Designing an antibody against O27280

The target is the protein with UniProt accession O27280, and the sequence used here may be one domain of it. Its binding site consists mostly of loops, with a short stretch of helix alongside.

Target sequence: MDSMNVPEVLEIKRIVEESESVKTFIFSWDFRREVRPGQFVMVWDFRDEKPMSVSLIDPVRSEIGISIRRVGEFTDRVHGLSEGDLLGIRGPYGRGFELMGRDILLVGGGIGMAPLAALADEATARGMRVDALVAARTADELLFLDRLEAAGVNISTCTDDGSCGFKGFAHERLLTLEENHDMAAVCGPEPMMFQVMRILDERDVPAQLSLERYMKCAVGICGQCCLDDTGFRVCAEGPVFWSQELSRVREFGRYRRDPAGRRVPW

The binder is an antibody Fv with a heavy chain (HC) and a light chain (LC), each numbered sequentially. Binder residues carry their chain label, and unlabelled residues belong to the target.

Starting design: VH: QVQLQQSGPGLVKPSQTLSLTCAISGDSVSSDSAAWNWIRQSPSRGLEWLGRTYYTSKWYNEYAVSVKSRITINPDTSKNQFSLQLNSVTPEDTAVYYCAREYPRDYYGMDVWGQGTLVTVSS VL: QSVLTQPPSASGTPGQRVTISCSGSSSNIGSYYVYWYQQLPGTAPKLLIYENDRRPSGVPDRFSGSKSGTSASLAITGLQAEDEADYYCQSYDNSLSGYVFGGGTKLTVL

Here is the predicted structure of the unmutated complex.
């Protein structure tokens, strides 16, 4: 077993407050190890360990960024930390996004914009044209808008309550957008991703979607992250899947499983 | 434009120290985004990374395990150069030695190479 | 023996596509980026591909890299006489704590 499966204790170098509920924690990182947008790390606060998406990949400054939404006890404790405090990080794990063509559409809901912000940086560095549809329940939950704008990304917004941009759901806004992209990358609440995937499939736009499932080992051994019907392990064969892979998964968009493995409706 | 110019003797006797210098123009050896590498090449072994030095808040060195007990790489900020010393050489150390810049460090690979110096280890 | 395994030679005719493989392990190519270098006779190596599949400015787009699992590949399309050279893959190896190169592939253009 190599050293990549053991948490490395790292100092928090910088904290960026992305919203009232989301912070990005920045660490020094050795970028000789491959890190791809869409991969995740396991973050250890010396009590619990949770998967978090990589949102910043900056090899010039030797910095990696992990965006964390405050949603429970673990994330509350991490949000209480300051620069100079320590966290354990292991990874990265999983399959990241693959870029193709010259024109990419990003569709992100809430914290799902975190891995897409990393992908946007890579796509623009490769000279691609990037359109992003950024969705949230309300305006103050829209993430990474200034960063995406500075990178030259063409931004459309939507909010459930209409407080910013289009009033409505991401898939409703998507119906009003052009169909000329070479690919799409999608990350957010699973019901949103399901609706967006159906539209993209009808338009013959190749799409990659990033799923969230309960994880324990993160290396494909324990089976806790498996999808029904196919047996795909989100931590090993995903978390990023092509839409064609997901089209035969009845679970996708319909229900989820709690840490005990029980079906829970969306 | 960055250039690397190598200097040093081409013949070294067994058990002695191989010593080479790489002069940098167009960049600084203390650049906080670069690393300065030594690589050698022989017909039997091909390309072999020996080590690197780089500066952030202080100087760091990394050496290949195969030569770690015998190698030293030193920066010289006043002359804007870095050196290779390889102790206790044997004929197996005969190779063309290259210096190379890695910029940005860890990311881009070795983007600028020196011209190479053939060093023969022979009695 | 090289940590990364390449075929010692490859050949093709002008206009053809040629691939050069590079096999490693989970301690190197499986977790770390792959780089490719071209070495023309009598010269220092030149960076050809970085970060698995990116080309530095000035490298023609007929050169491409890819990676799958613990193996990487360099592809050259529209083969030209000036492509006759030695080609080396490179990665980092965690177990050796250092950069590692393939043994090199001599490409002959017939």
């Amino acid at each position: 077993m190599d050293s990549m499966n053991v948490p490395e204790v790292l100092e928090i170098k910088r904290i960026v407050e992305e919203s009232e509920s989301v912070k990005t924690f920045i660490f020094s990182w050795d970028f000789r190890r491959e890190v791809r947008p869409g991969q995740f790390v396991m973050v250890w606060d010396f009590r619990d360990e949770k998967p978090m998406s990589v949102s910043l990949i900056d090899p010039v400054r030797s910095e990696i960024g992990i965006s964390i939404r405050r949603v429970g006890e673990f994330t509350d404790r991490v949000h209480g930390l300051s620069e100079g405090d320590l966290l354990g990080i292991r990874g990265p794990y999983g399959r990241g996004f693959e870029l193709m063509g010259r024109d990419i559409l990003l569709v992100g809901g809430g914290i799902g914009m975190a891995p897409l912000a990393a992908l946007a940086d890579e796509a623009t560095a490769r000279g691609m044209r990037v359109d992003a549809l950024v969705a949230a329940r309300t305006a103050d939950e829209l993430l990474f808008l200034d960063r995406l704008e500075a990178a030259g990304v063409n931004i459309s917004t939507c909010t459930d309550d209409g407080s910013c941009g289009f009033k409505g759901f991401a898939h409703e806004r998507l119906l009003t957008l052009e169909e000329n992209h070479d690919m799409a990358a999608v990350c957010g609440p699973e019901p949103m991703m399901f609706q967006v995937m159906r539209i993209l499939d009808e338009r013959d736009v190749p799409a990659q979607l990033s799923l969230e499932r309960y994880m324990k080992c993160a290396v494909g051994i324990c089976g806790q992250c498996c999808l029904d019907d196919t047996g795909f392990r989100v931590c090993a064969e995903g978390p990023v899947f092509w839409s064609q892979e997901l089209s035969r998964v009845r679970e996708f968009g319909r229900y989820r499983r709690d840490p005990a493995g029980r079906r829970v409706p969306w | 434009q960055v250039q690397l110019q190598q200097s040093g003797p081409g013949l070294v006797k067994p058990s002695q120290t191989l010593s080479l210098t790489c002069a940098i123009s167009g960049d600084s050896v203390s650049s906080d985004s670069a690393a300065w590498n030594w690589i050698r090449q022989s017909p039997s072994r091909g390309l072999e990374w020996l080590g690197r030095t780089y500066y952030t808040s202080k100087w760091y060195n990394e050496y290949a395990v195969s030569v770690k007990s015998r190698i030293t790489i030193n920066p010289d900020t006043s002359k804007n150069q870095f050196s290779l010393q390889l102790n206790s050489v044997t004929p197996e150390d005969t190779a063309v030695y290259y210096c190379a810049r890695e910029y940005p460090r860890d990311y881009y690979g070795m983007d600028v190479w020196g011209q190479g110096t053939l060093v023969t280890v022979s009695s | 023996q090289s940590v990364l395994t390449q075929p010692p030679s490859a050949s093709g005719t002008p206009g053809q596509r040629v691939t050069i493989s590079c096999s490693g392990s989970s301690s190197n190519i499986g977790s770390y980026y792959v780089y490719w270098y071209q070495q023309l006779p009598g010269t220092a190596p030149k960076l050809l591909i970085y970060e698995n599949d990116r080309r530095p400015s000035g490298v023609p787009d007929r050169f491409s890299g890819s990676k799958s699992g613990t193996s990487a590949s360099l592809a050259i399309t529209g083969l030209q006489a000036e492509d006759e050279a030695d080609y080396y893959c490179q990665s980092y190896d965690n177990s050796l704590s250092g950069y590692v190169f393939g043994g090199g592939t001599k490409l002959t253009v017939l």

None of these binders has been made or tested, so all structures and binding effects are predictions. Each mutant is built on the best design so far, called the template, and compared with it.

What happens with serine in place of LC Glu51, a CDR-L2 residue with no lasting target contact? The modelled interface improves, and this mutant becomes the template. The serine makes no steady contact either, but HC Asp106 now rests against the target's Phe31. Removing a negative charge may help the neighbouring loops settle, though the contacts offer no direct explanation.

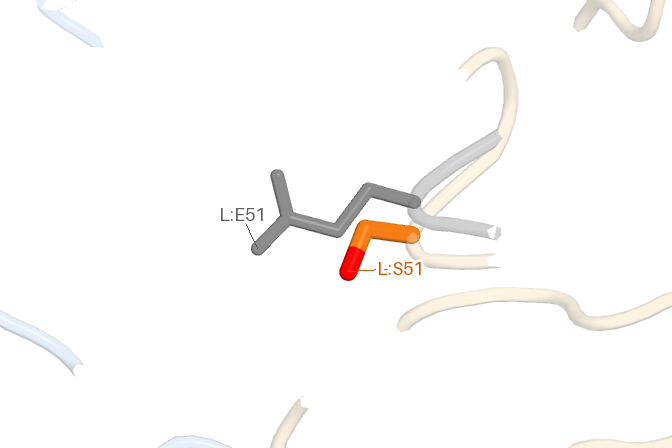
Serine in place of LC Glu51, with no target residue near enough to draw; close-ups show old side chains in gray, new ones in orange and target residues in blue. Each close-up shows one of several predicted models, with close polar atoms joined by dashes; the text goes by what most predictions agree on, which may be fewer bonds.

What about threonine in place of HC Asp106, with glycine in place of LC Ser51? The serine is free of the target, while the aspartate touches Phe31, lies near the like-charged Asp30, and holds Arg32 through a salt bridge and a backbone hydrogen bond. The modelled interface is about the same, so the template stays. Threonine loses Arg32 but touches Phe31 and hydrogen-bonds to its backbone. That bond and reduced repulsion may offset the lost salt bridge.

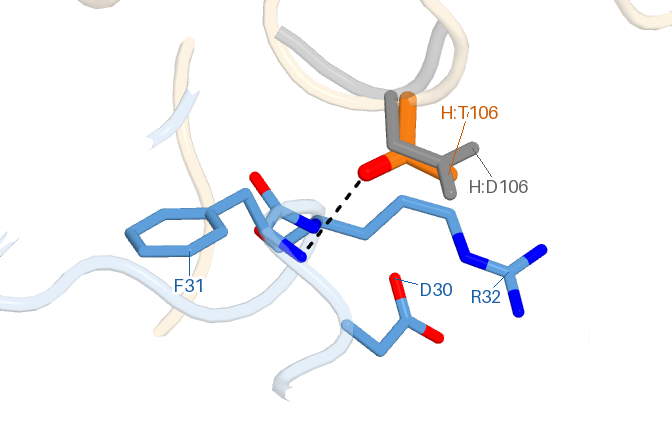
Threonine in place of HC Asp106, beside target Asp30, Phe31 and Arg32.

How does glycine in place of LC Ser51 fare alongside leucine in place of LC Gln90, in CDR-L3? Neither original residue has a steady hold on the target. Little changes in the modelled interface, and the pair is dropped. The replacements make no stable contacts either, which probably explains the tie.

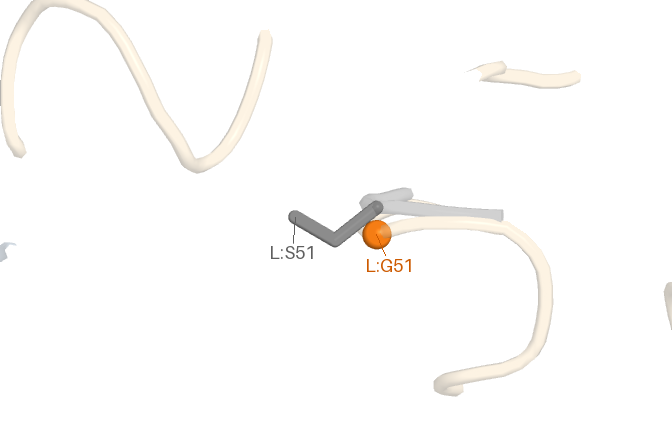
Glycine in place of LC Ser51, with no target residue in drawing range.

What if histidine goes in place of HC Asp106, the partner of Phe31 and Arg32, again with glycine in place of the noncontacting LC Ser51? The modelled interface holds level, and the template is retained. Histidine keeps only the Phe31 contact, while HC Tyr108 gains packing against Pro59 and Val60. Nonpolar contact may be making up for the missing charge pair.

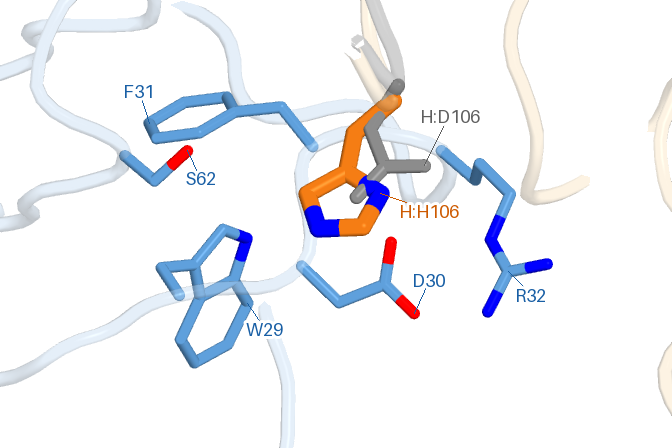
Histidine in place of HC Asp106, among target Trp29, Asp30, Phe31, Arg32 and Ser62.

What comes of phenylalanine in place of HC Tyr54, tyrosine in place of HC Asn61 and tryptophan in place of LC Tyr35? None of the old residues touches the target consistently. Together they improve the modelled interface, and all three enter the template. LC Trp35 reaches Arg32, LC Tyr33 also closes against that arginine, and HC Tyr108 meets Val60. The two CDR-H2 replacements form no steady contacts. Aromatic rings pair well with arginine's flat, charged end, so the larger tryptophan is a plausible contributor, but no mutant isolates it.

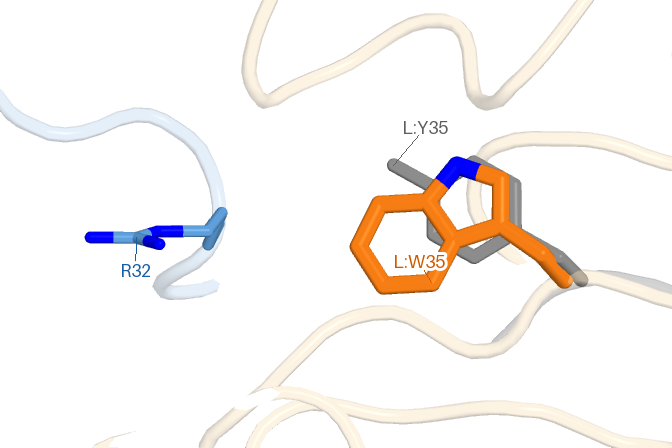
Tryptophan in place of LC Tyr35, with target Arg32.

What is the effect of phenylalanine in place of HC Tyr60 and aspartate in place of LC Ser31? The tyrosine has no regular target partner, whereas the CDR-L1 serine touches Met4 and shares a backbone hydrogen bond with Glu34. The modelled interface comes out much as before, and neither substitution is kept. Aspartate preserves the bond, as expected of a main-chain interaction, but loses Met4. Elsewhere, a new backbone bond from HC Asp106 to Arg32 may balance packing lost by HC Tyr107 and HC Tyr108.

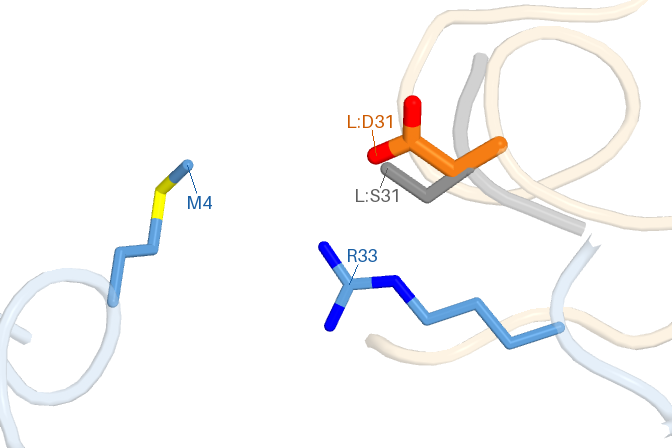
Aspartate in place of LC Ser31, with target Met4 and Arg33.

And if aspartate in place of LC Ser31 comes with threonine in place of HC Ser33, a CDR-H1 residue that grazes Val60? There is no real shift in the modelled interface, so the template stands. Threonine also just brushes Val60. The aspartate keeps the Glu34 bond but gives up Met4 and sits near the negative Asp2, apparently at little cost.

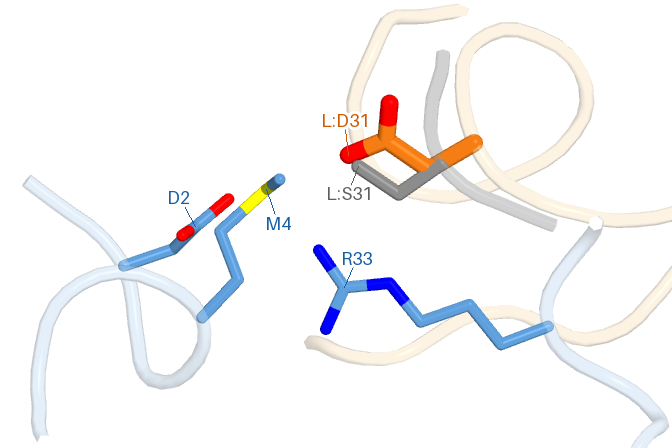
Aspartate in place of LC Ser31, near target Asp2, Met4 and Arg33.

What follows from tyrosine in place of HC Phe54, threonine in place of HC Pro104 and glycine in place of LC Ser51? Of these, only the CDR-H3 proline contacts the target, at Val60. The modelled interface deteriorates sharply, and the mutant is discarded. Threonine scarcely reaches Pro59, and HC Asp106 abandons its packing with Phe31 and Arg32 for a backbone bond to Pro59. Proline's rigid ring may have held the loop in shape, although the accompanying substitutions prevent a firm assignment.

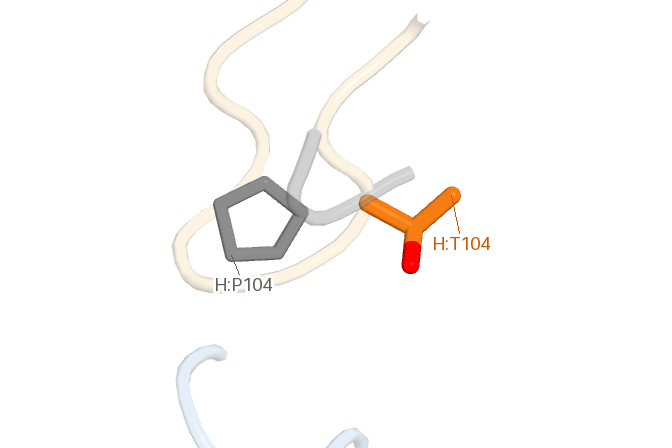
Threonine in place of HC Pro104, with the template overlaid on the mutant's pose and no target residue close enough to show.

Where do tyrosine in place of HC Phe54, phenylalanine in place of HC Tyr103 and aspartate in place of LC Ser31 lead? Only the serine has steady partners, Met4 and Glu34. The modelled interface is essentially unchanged, and nothing carries forward. Aspartate again keeps the Glu34 bond and lies near Asp2. HC Ser33 gains a hydrogen bond to the Val60 backbone, perhaps compensating as HC Tyr107 leaves Phe31 and HC Tyr108 leaves Val60.

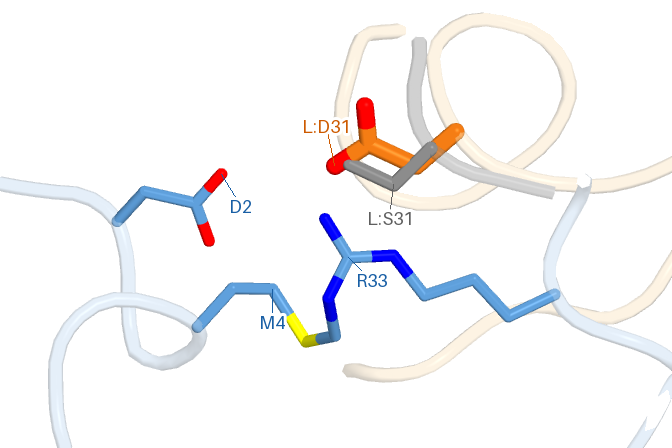
Aspartate in place of LC Ser31, shown with target Asp2, Met4 and Arg33.

How about phenylalanine in place of HC Tyr103 with glycine in place of LC Ser51, two positions without stable target contacts? The modelled interface improves slightly, and both join the template. Neither new residue engages the target, but HC Tyr108 picks up Pro59 while HC Tyr107 loses Phe31. A small adjustment of CDR-H3 may be responsible. Both substitutions have also appeared in neutral mutants, so neither earns the credit alone.

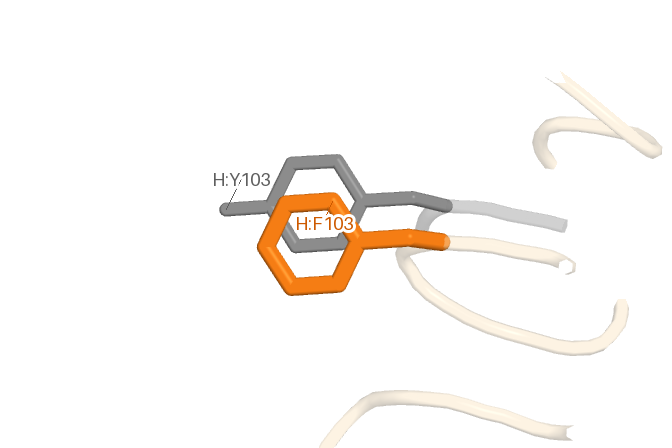
Phenylalanine in place of HC Tyr103, with no target residue near enough to appear.

What happens with glutamine in place of HC Arg52, isoleucine in place of LC Tyr33 and glutamine in place of LC Tyr92? HC Arg52 sits near the like-charged Arg32, and LC Tyr92 lies against that same target residue. LC Tyr33 spans Phe31 through Glu34 and hydrogen-bonds to the backbones of Arg32 and Val35. A large deterioration of the modelled interface follows, and the template stays. Isoleucine retains Arg32 and Glu34 but loses Phe31, Arg33 and the Val35 bond. LC Gln92 still meets Arg32, while HC Gln52 hardly does. Losing two aromatic rings probably outweighs any relief from charge repulsion.

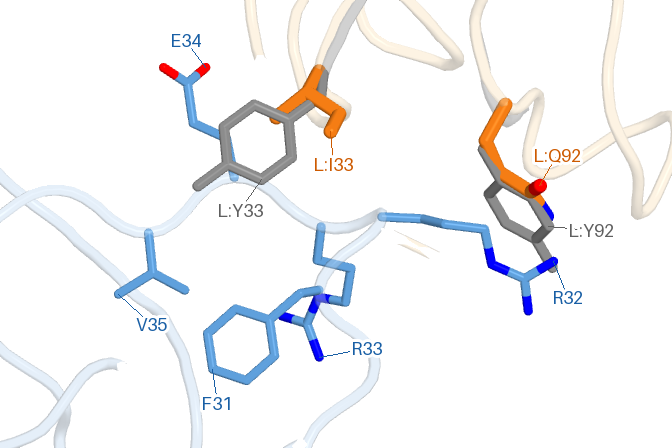
Isoleucine in place of LC Tyr33 and glutamine in place of LC Tyr92, with target Phe31 through Val35.

What of phenylalanine in place of HC Tyr60, tyrosine in place of HC Phe103 and aspartate in place of LC Ser31? The serine's backbone bond to Glu34 is the only steady contact among them. The modelled interface stays roughly even, and the mutant is set aside. The bond survives with aspartate close to Asp2, again suggesting that this side chain matters little.

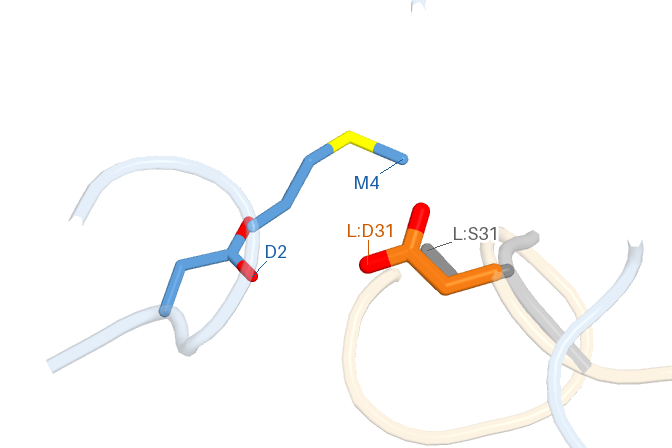
Aspartate in place of LC Ser31, alongside target Asp2 and Met4.

How does the design respond to valine in place of HC Pro104, isoleucine in place of LC Tyr33 and glutamate in place of LC Tyr99? In this template the proline skims Val60, LC Tyr33 engages Phe31 through Val35, and LC Tyr99 leans on Arg32. The modelled interface deteriorates severely, and the substitutions are rejected. The binder's placement is too uncertain to read new contacts from. Loosening CDR-H3 while removing two rings around Arg32 is a possible cause.

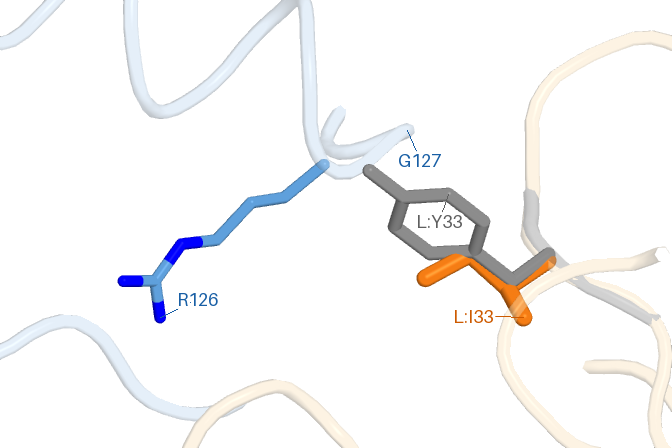
Isoleucine in place of LC Tyr33, with the template overlaid on the mutant's pose and target Arg126 and Gly127 drawn.

What results from tyrosine in place of both HC Phe54 and HC Phe103, plus serine in place of HC Arg105? None of the three has a persistent target contact. The modelled interface probably deteriorates, so the template is kept. Serine hydrogen-bonds to the Pro59 backbone, but HC Asp106 loses Phe31. The new bond may draw CDR-H3 into a less favorable position.

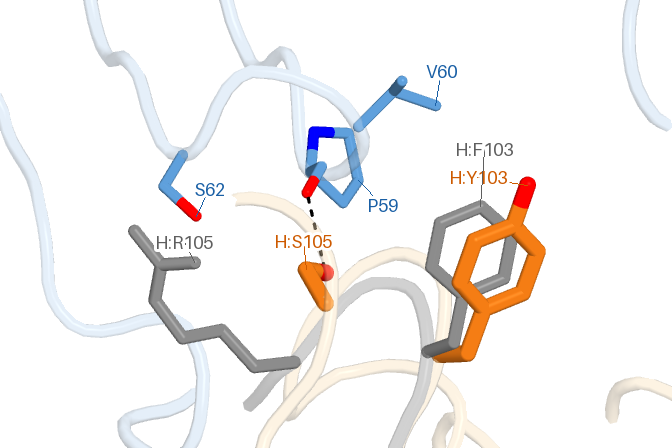
Serine in place of HC Arg105 and tyrosine in place of HC Phe103, with target Pro59, Val60 and Ser62.

The best design overall carries HC Phe54, HC Tyr61, HC Phe103, LC Trp35 and LC Gly51. Its interface is confidently modelled and is predicted to be far better than the starting one.

Final design: VH: QVQLQQSGPGLVKPSQTLSLTCAISGDSVSSDSAAWNWIRQSPSRGLEWLGRTFYTSKWYYEYAVSVKSRITINPDTSKNQFSLQLNSVTPEDTAVYYCAREFPRDYYGMDVWGQGTLVTVSS VL: QSVLTQPPSASGTPGQRVTISCSGSSSNIGSYYVWWYQQLPGTAPKLLIYGNDRRPSGVPDRFSGSKSGTSASLAITGLQAEDEADYYCQSYDNSLSGYVFGGGTKLTVL

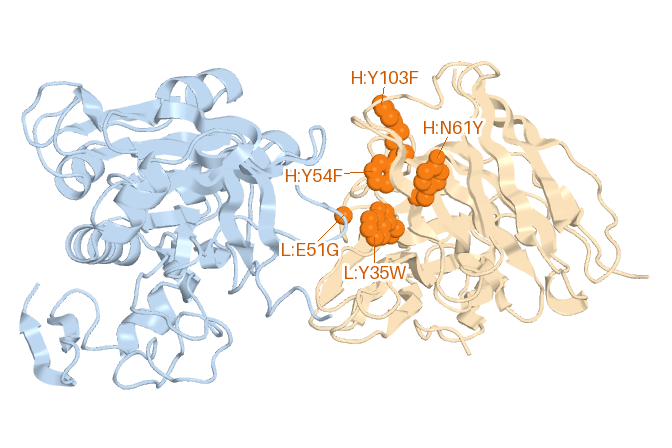
The whole final complex, with the target in pale blue, the binder in pale orange and side chains that differ from the start as orange spheres.

The predictions favor a binder that surrounds the target's Arg32 with aromatic rings, here LC Tyr32, LC Tyr33, LC Trp35, LC Tyr92 and LC Tyr99. HC Glu62 and HC Asp106 add salt bridges to it, although mutants with threonine or histidine at HC 106 hold level while still touching Phe31. Polar partners complete the light chain's side: LC Asn52 and LC Lys67 meet Glu34, and LC Asp53 pairs with Arg126. LC 31 bonds through its backbone and accepts serine or aspartate, while LC 51 seems to prefer a small, uncharged residue to glutamate.

In CDR-H3, the predictions favor HC Tyr107 against Pro59, HC Tyr108 against Pro59 and Val60, and proline at HC 104. They argue against combinations that replace this proline, pull HC 106 away from Phe31, or strip aromatic rings from around Arg32, including the broadly engaged LC Tyr33.